# Shaping an Antibody Interface with a Phage Tail Protein

A tryptophan in a loop marks the site on this Enterobacteriaceae phage tail protein where an antibody Fv is modelled to dock. All structures and outcomes below are computed, and none has been confirmed by experiment.

Target: MNYVYSAKNNVFFPVILLDSYKAAGWDTSDVVPVEESVQVEFTTYKKGKICTPGADGMPAWGDVPIVTPPHGDGDAVSPESLAL

Starting design: VH: QVQLVQSEAEVKKPGSSVKVSCKASGGNFNRDVISWVRQAPGQGLEWMGGIILFYGTTNYAQKFQGRVTITADKSTSTAYMELSSLRSEDTAVYYCARTIDHGAQYRFGELGYWGQGTLVTVSS VL: DIQMTQSPSSLSASVGDRVTITCRASQSIEDQLNWYQQKPGKAPKLLIYAEDILVSGVPSRFSGSGSGTDFTLTISSLQPEDFATYYCQQSYRDPLTFGQGTKVEIK

Modelled complex:
Amino acid sequence: MNYVYSAKNNVFFPVILLDSYKAAGWDTSDVVPVEESVQVEFTTYKKGKICTPGADGMPAWGDVPIVTPPHGDGDAVSPESLAL
Amino acid sequence: QVQLVQSEAEVKKPGSSVKVSCKASGGNFNRDVISWVRQAPGQGLEWMGGIILFYGTTNYAQKFQGRVTITADKSTSTAYMELSSLRSEDTAVYYCARTIDHGAQYRFGELGYWGQGTLVTVSS
Amino acid sequence: DIQMTQSPSSLSASVGDRVTITCRASQSIEDQLNWYQQKPGKAPKLLIYAEDILVSGVPSRFSGSGSGTDFTLTISSLQPEDFATYYCQQSYRDPLTFGQGTKVEIK
């Protein structure tokens, strides 16, 4: 097993880096080992879908969250500055 | 709500370096995927590179490899882009942008949230 | 790297016109094609991702179509606020690459 899954964080931690993530302050208390095929499936692009925690604490497919534009549209620098 | 606020415009001399900041608010910075995109006056958009905060990994477009360094400070929720050995053709607006949420899939992608841009002018 | 070619580079149109902008990738990008709108002095704004998925709040007069290498942005009835520059962008493979842009101007 090269990966563990954390439903709490909704992430796949590489096993070889797990101690590094603990030291950086990540909560790794809920990790479960996953087969490589599970990690590959849920990290491979699927249109309109994202990996989200299932009811059993394992990866499942959910819908991409609604993308909402930021208020104010990220006001840019003035047009005269761009003309330089 | 998600916001990216960038540092102020800068005027630089050829051969110097610039470091642009991008402070993120809203969401979880530790899981962000942040890209840097520039736009020269009257020109199109050009992806420079980015950082995947969860893995701590960076990737750069080949054109900028060796001149660009992208970093982040998680304690301040701030990403940085440093461009060295500046030339006049580096005069551009520099944007930071956040990839939309793909759950556990951390990769560079669709740029759903943009900073306001930072004009960097390189002149002698 | 995947080259993105937009056509036309610019166009003039009237309010109410149907506007079509095309984007071609140098190799298949499946459906990982995104469209952005940029107005002068503003940051780009994501309109459409994954080829045909509208961002929340984007008017339904905007639509995307295509797959593989050939993609189209359509504005079914151009409005005054739609005069802007539009960019396509692939997110299939690093480095992310943009088309050169299409400027839509008032006729």

Numbering is sequential along each chain and follows no antibody scheme. Binder residues are labelled heavy or light, and all others belong to the target. Initially, heavy CDR-H1 and CDR-H2 meet the tryptophan, W26, while CDR-H3 reaches F12, T43 and C51, and the light chain gathers around Y45 and K47. Each candidate is made from, and compared with, the best design so far, called the baseline.

## 1. Heavy position 105

The first swap is Q to N at heavy position 105, in CDR-H3, where glutamine rests against T43 and hydrogen-bonds to the backbone of T43 and T44. The ranking is essentially unchanged, so the baseline stays. In a shifted pose, the shorter amide keeps the T43 interactions but loses the T44 bond. New backbone bonds elsewhere may compensate.

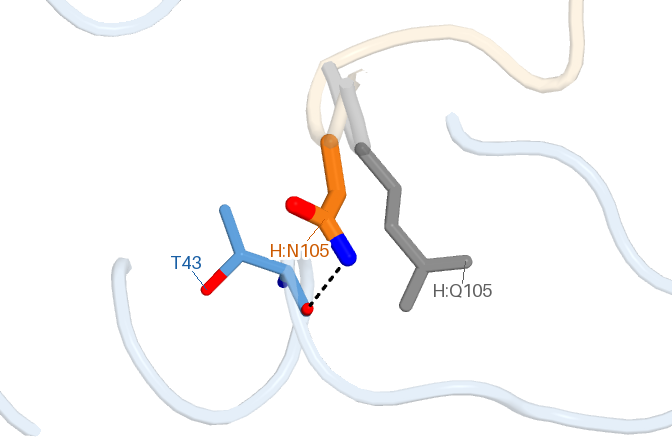
Q to N at heavy position 105 near T43, with the old binder laid onto the new pose, the old side chain gray, the new one orange and the target blue. In every panel, a dashed line is a polar contact in that particular model; only those that persist from model to model count as bonds in the text.

## 2. Light position 31

Light D31, in CDR-L1, hydrogen-bonds to Y45 and lies against Y45 and K47. Swapping D to S leaves the ranking about level and is not kept. Serine only grazes these residues, so the aspartate's contacts are either dispensable or offset by new heavy-chain contacts with N9 and P70.

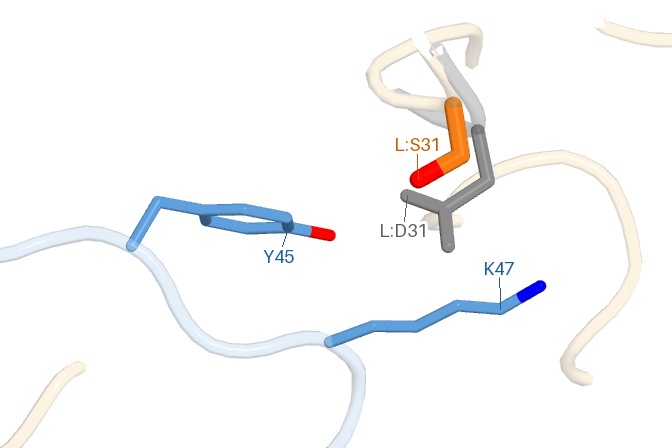
D to S at light position 31, beside Y45 and K47.

## 3. Light position 56

This candidate swaps S to Y at light position 56, a CDR-L2 site that skims I66 and V67. It ranks alongside the baseline, and serine stays. The ring settles against I66, apparently adding little.

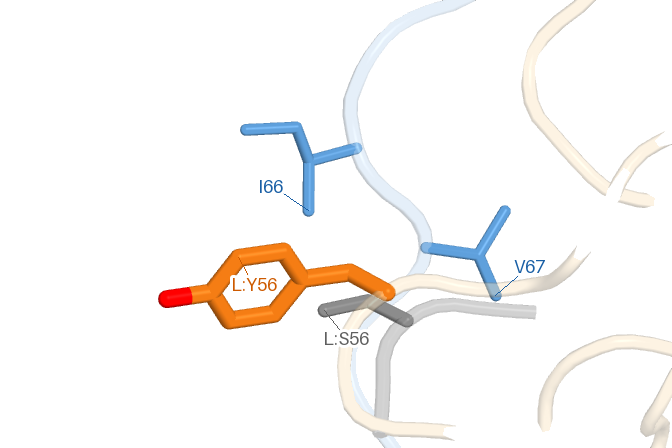
S to Y at light position 56, with I66 and V67.

## 4. Heavy position 30

In CDR-H1, N to S at heavy position 30 shortens a residue that leans on W26. The swap is predicted to stabilize the complex and enters the baseline. Serine also touches W26, so the contacts do not explain the gain.

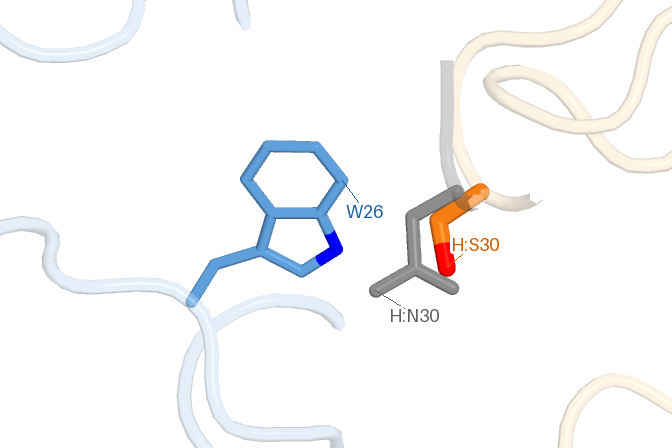
N to S at heavy position 30, next to W26.

## 5. Heavy positions 31, 54 and 104

Three heavy-chain swaps come together: R to T at position 31, F to R at 54 and A to V at 104. Heavy R31 bonds to the N9 backbone and touches W26. Heavy F54 sits among V11, F12, F13, Y21 and W26, and heavy A104 meets F12 and C51.

The candidate ranks far lower and is discarded. It cannot be placed on the target with confidence, so its contacts are unknown. A charge in the hydrophobic cluster or crowding near C51 could be responsible, but no swap is isolated.

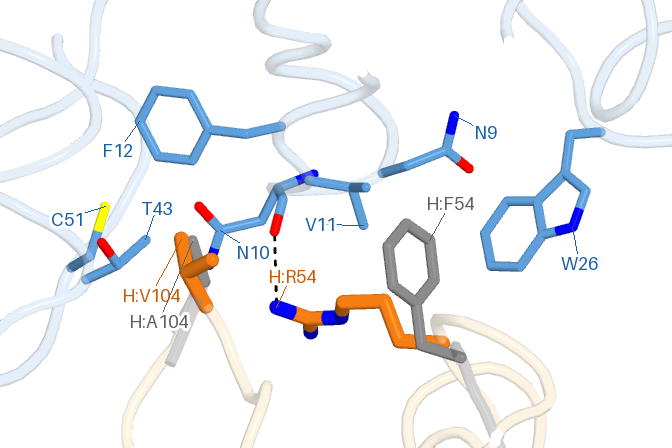
F to R at heavy position 54 and A to V at heavy position 104, with V11, F12, W26 and C51.

## 6. Heavy position 107

R to A at heavy position 107 removes a long, charged CDR-H3 side chain that just brushes Y45. Predicted stability scarcely moves, and arginine remains. Alanine makes no consistent target contact, suggesting that this side chain contributes little here.

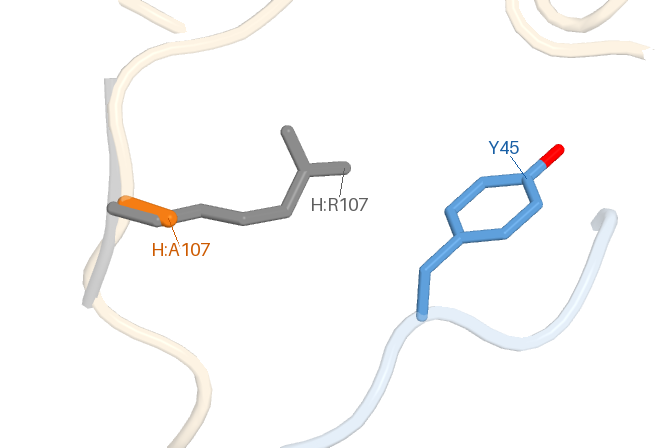
R to A at heavy position 107, near Y45.

## 7. Heavy position 31

Next comes R to W at heavy position 31, replacing the arginine that bonds to the N9 backbone and contacts W26. This swap is predicted to destabilize the complex and is dropped. Tryptophan still meets W26, but the N9 bond disappears. A rigid ring probably cannot position a hydrogen-bond donor as a flexible chain can.

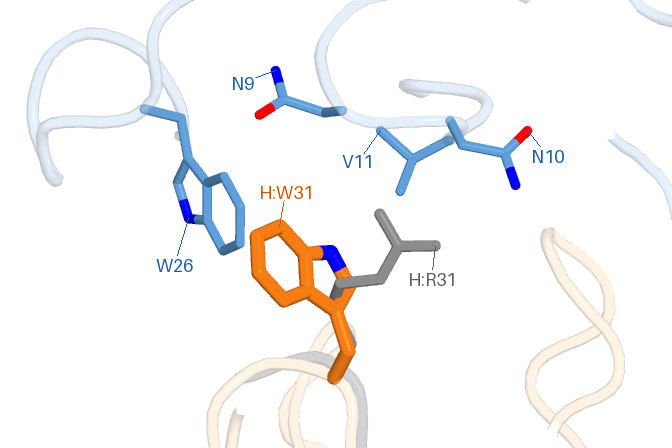
R to W at heavy position 31, with N9, V11 and W26.

## 8. Heavy position 31

The same arginine, with its N9 and W26 contacts, now undergoes the swap R to K. The candidate ranks higher and becomes the baseline. Lysine preserves both interactions and also reaches V11. Its slimmer tip plausibly serves the backbone carbonyl while its methylene groups fit the hydrophobic surface.

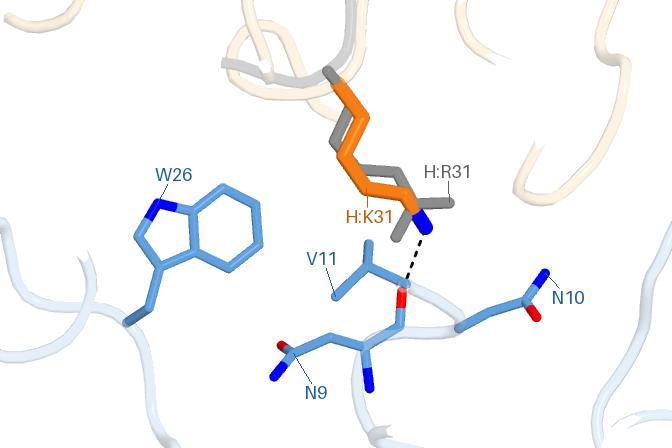
R to K at heavy position 31, with N9, V11 and W26.

## 9. Heavy position 112

Heavy G112, in CDR-H3, has no regular contact with the target. Swapping G to A makes no appreciable difference to the ranking, so glycine stays. Alanine only just reaches V67, probably too lightly to matter.

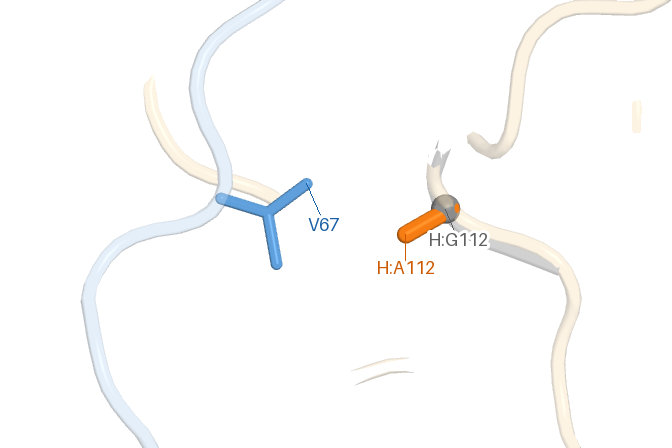
G to A at heavy position 112, near V67.

## 10. Heavy position 54

F to G at heavy position 54 removes the CDR-H2 ring lying among V11, F12, F13, Y21 and W26, at a residue that also makes a backbone hydrogen bond with Y21. A large destabilization is predicted, and the baseline stands. Glycine retains only faint contact with Y21 and W26. Heavy Y55 moves onto V11 and Y21, while heavy S30 loses W26 and heavy K31 loses V11. The phenyl ring thus appears both to fill the hydrophobic cluster and to support neighbouring contacts.

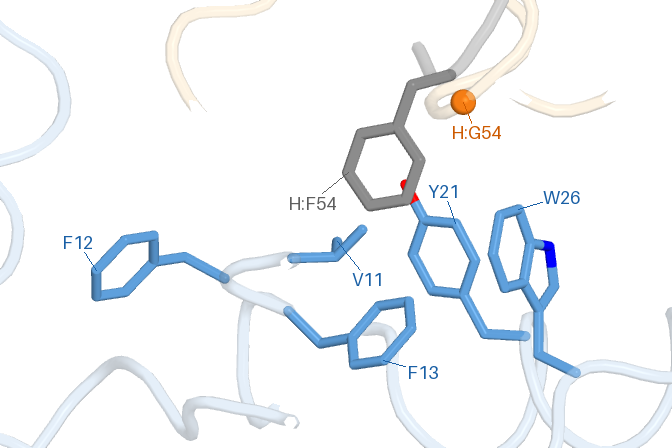
F to G at heavy position 54, among V11, F12, F13, Y21 and W26.

## 11. Light position 53

In CDR-L2, I to L at light position 53 alters a residue resting on K47. The candidate ranks about level and is not adopted. Although the pose shifts, leucine still meets K47, whose aliphatic stem seems to accept either isomer.

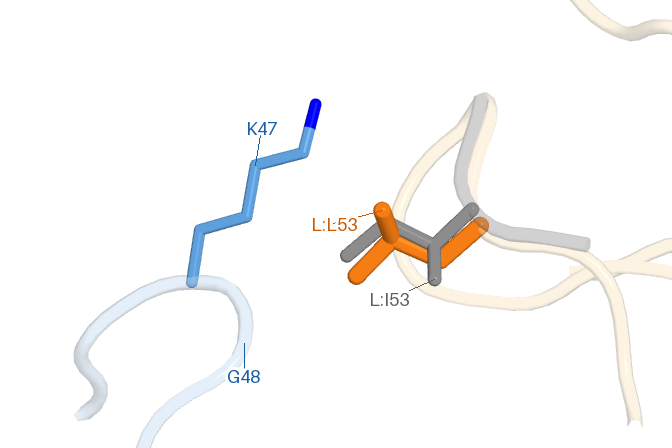
I to L at light position 53, beside K47 and G48.

## 12. Light position 55

V to A at light position 55 trims a CDR-L2 side chain that lies against V67. The ranking holds steady, and valine is retained. Alanine nearly loses V67, while light K45 picks up P69. The original contact appears minor or easily replaced.

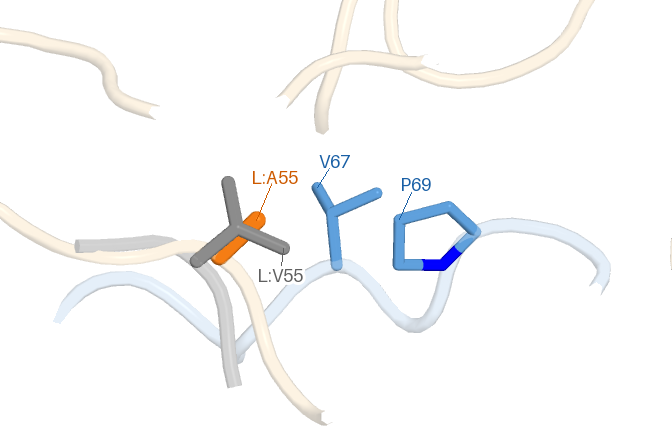
V to A at light position 55, with V67 and P69.

## 13. Heavy position 102

Heavy H102, in CDR-H3, makes only glancing contact with I50 and C51. The swap H to F is predicted to stabilize the complex and is carried forward. Phenylalanine rests on V64, and its backbone hydrogen-bonds to that of C51, although some heavy framework contacts with V77 and P79 vanish. A nonpolar ring probably suits this hydrophobic patch and helps seat the loop against the target strand.

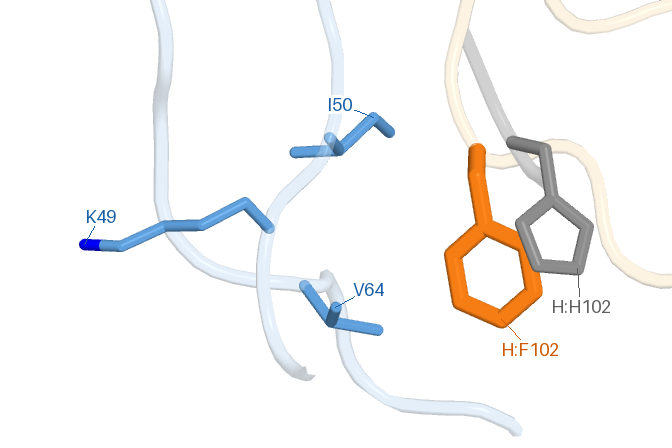
H to F at heavy position 102, with K49, I50 and V64.

## 14. Heavy position 30

S to G at heavy position 30 removes the small side chain touching W26. With no clear change in ranking, serine stays. Glycine hardly reaches W26, and heavy F102 loses V64. Since serine outranks asparagine and glycine matches serine, smallness may matter more here than contact.

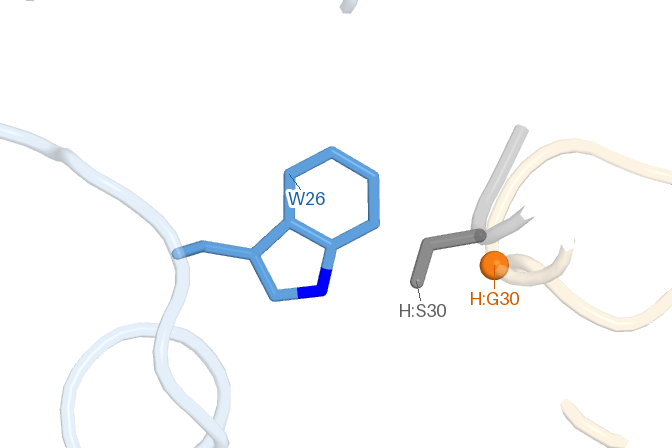
S to G at heavy position 30, next to W26.

## 15. Heavy positions 100 and 105, light position 30

This candidate combines I to M at heavy position 100, Q to N at heavy position 105 and E to G at light position 30. In the baseline, heavy I100 contacts V67, heavy Q105 contacts T43, and light E30, in CDR-L1, has no consistent target partner.

The combination ranks higher, and all three swaps join the baseline. In the shifted pose, heavy M100 skims V64, heavy N105 touches T43 and bonds to the T44 backbone, and light G30 remains unengaged. Heavy Y55 gains a bond to the F12 backbone and contact with P14. This reseating may explain the gain, but no single swap can be credited; the asparagine alone makes little difference in the starting design.

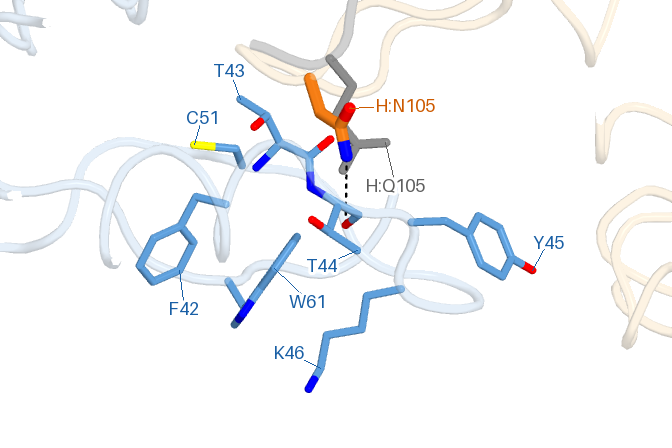
Q to N at heavy position 105, with F42, T43, T44 and Y45.

## 16. Heavy positions 55, 100 and 101

Here the heavy chain takes Y to V at position 55, M to I at 100 and D to V at 101. Heavy Y55, in CDR-H2, bonds to the F12 backbone and leans on P14, while heavy M100 and heavy D101 graze V64 and I50, respectively.

Together the swaps are predicted to destabilize the complex, and none is kept. The pose shifts: heavy V55 merely brushes Y21, heavy I100 regains V67, and heavy V101 grazes I50. Heavy A104 loses N10 and C51. Those losses and the missing tyrosine are plausible causes, but they cannot be separated.

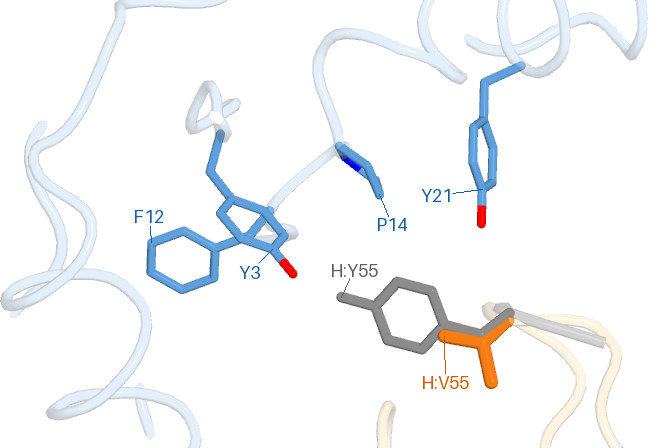
Y to V at heavy position 55, with Y3, F12, P14 and Y21.

## What the target favors

Candidate 15 is the best design overall, ranking far above the start with a confidently predicted interface. It carries heavy S30, K31, M100, F102 and N105, together with light G30.

Final design: VH: QVQLVQSEAEVKKPGSSVKVSCKASGGNFSKDVISWVRQAPGQGLEWMGGIILFYGTTNYAQKFQGRVTITADKSTSTAYMELSSLRSEDTAVYYCARTMDFGANYRFGELGYWGQGTLVTVSS VL: DIQMTQSPSSLSASVGDRVTITCRASQSIGDQLNWYQQKPGKAPKLLIYAEDILVSGVPSRFSGSGSGTDFTLTISSLQPEDFATYYCQQSYRDPLTFGQGTKVEIK

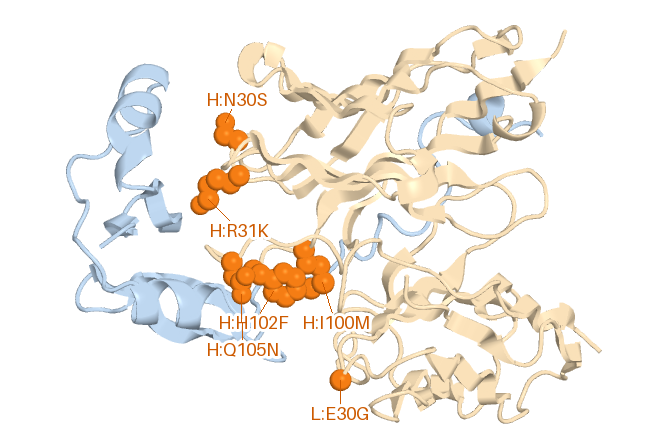
The final complex, with the target pale blue, the binder pale orange and side chains that differ from the start as orange spheres.

The predictions favor a hydrophobic anchor, heavy F54, among V11, F13, Y21 and W26. Beside it, they prefer a small residue at heavy position 30 and a flexible donor at heavy position 31, where lysine reaches the N9 backbone. Along the I50–C51 strand, they favor a nonpolar ring at heavy position 102. Heavy Y55, A104 and N105 hydrogen-bond to the target backbone at F12, C51 and T44, respectively, although their individual requirements are less certain.

On the light chain, the acidic E51 and D52 form salt bridges with target K47, but neither is varied. Single swaps at light positions 31, 53, 55 and 56 change little. The predictions argue most clearly against removing the ring at heavy position 54 or placing tryptophan at heavy position 31, and more tentatively against putting a charge into the hydrophobic cluster, enlarging heavy A104 or giving up heavy Y55.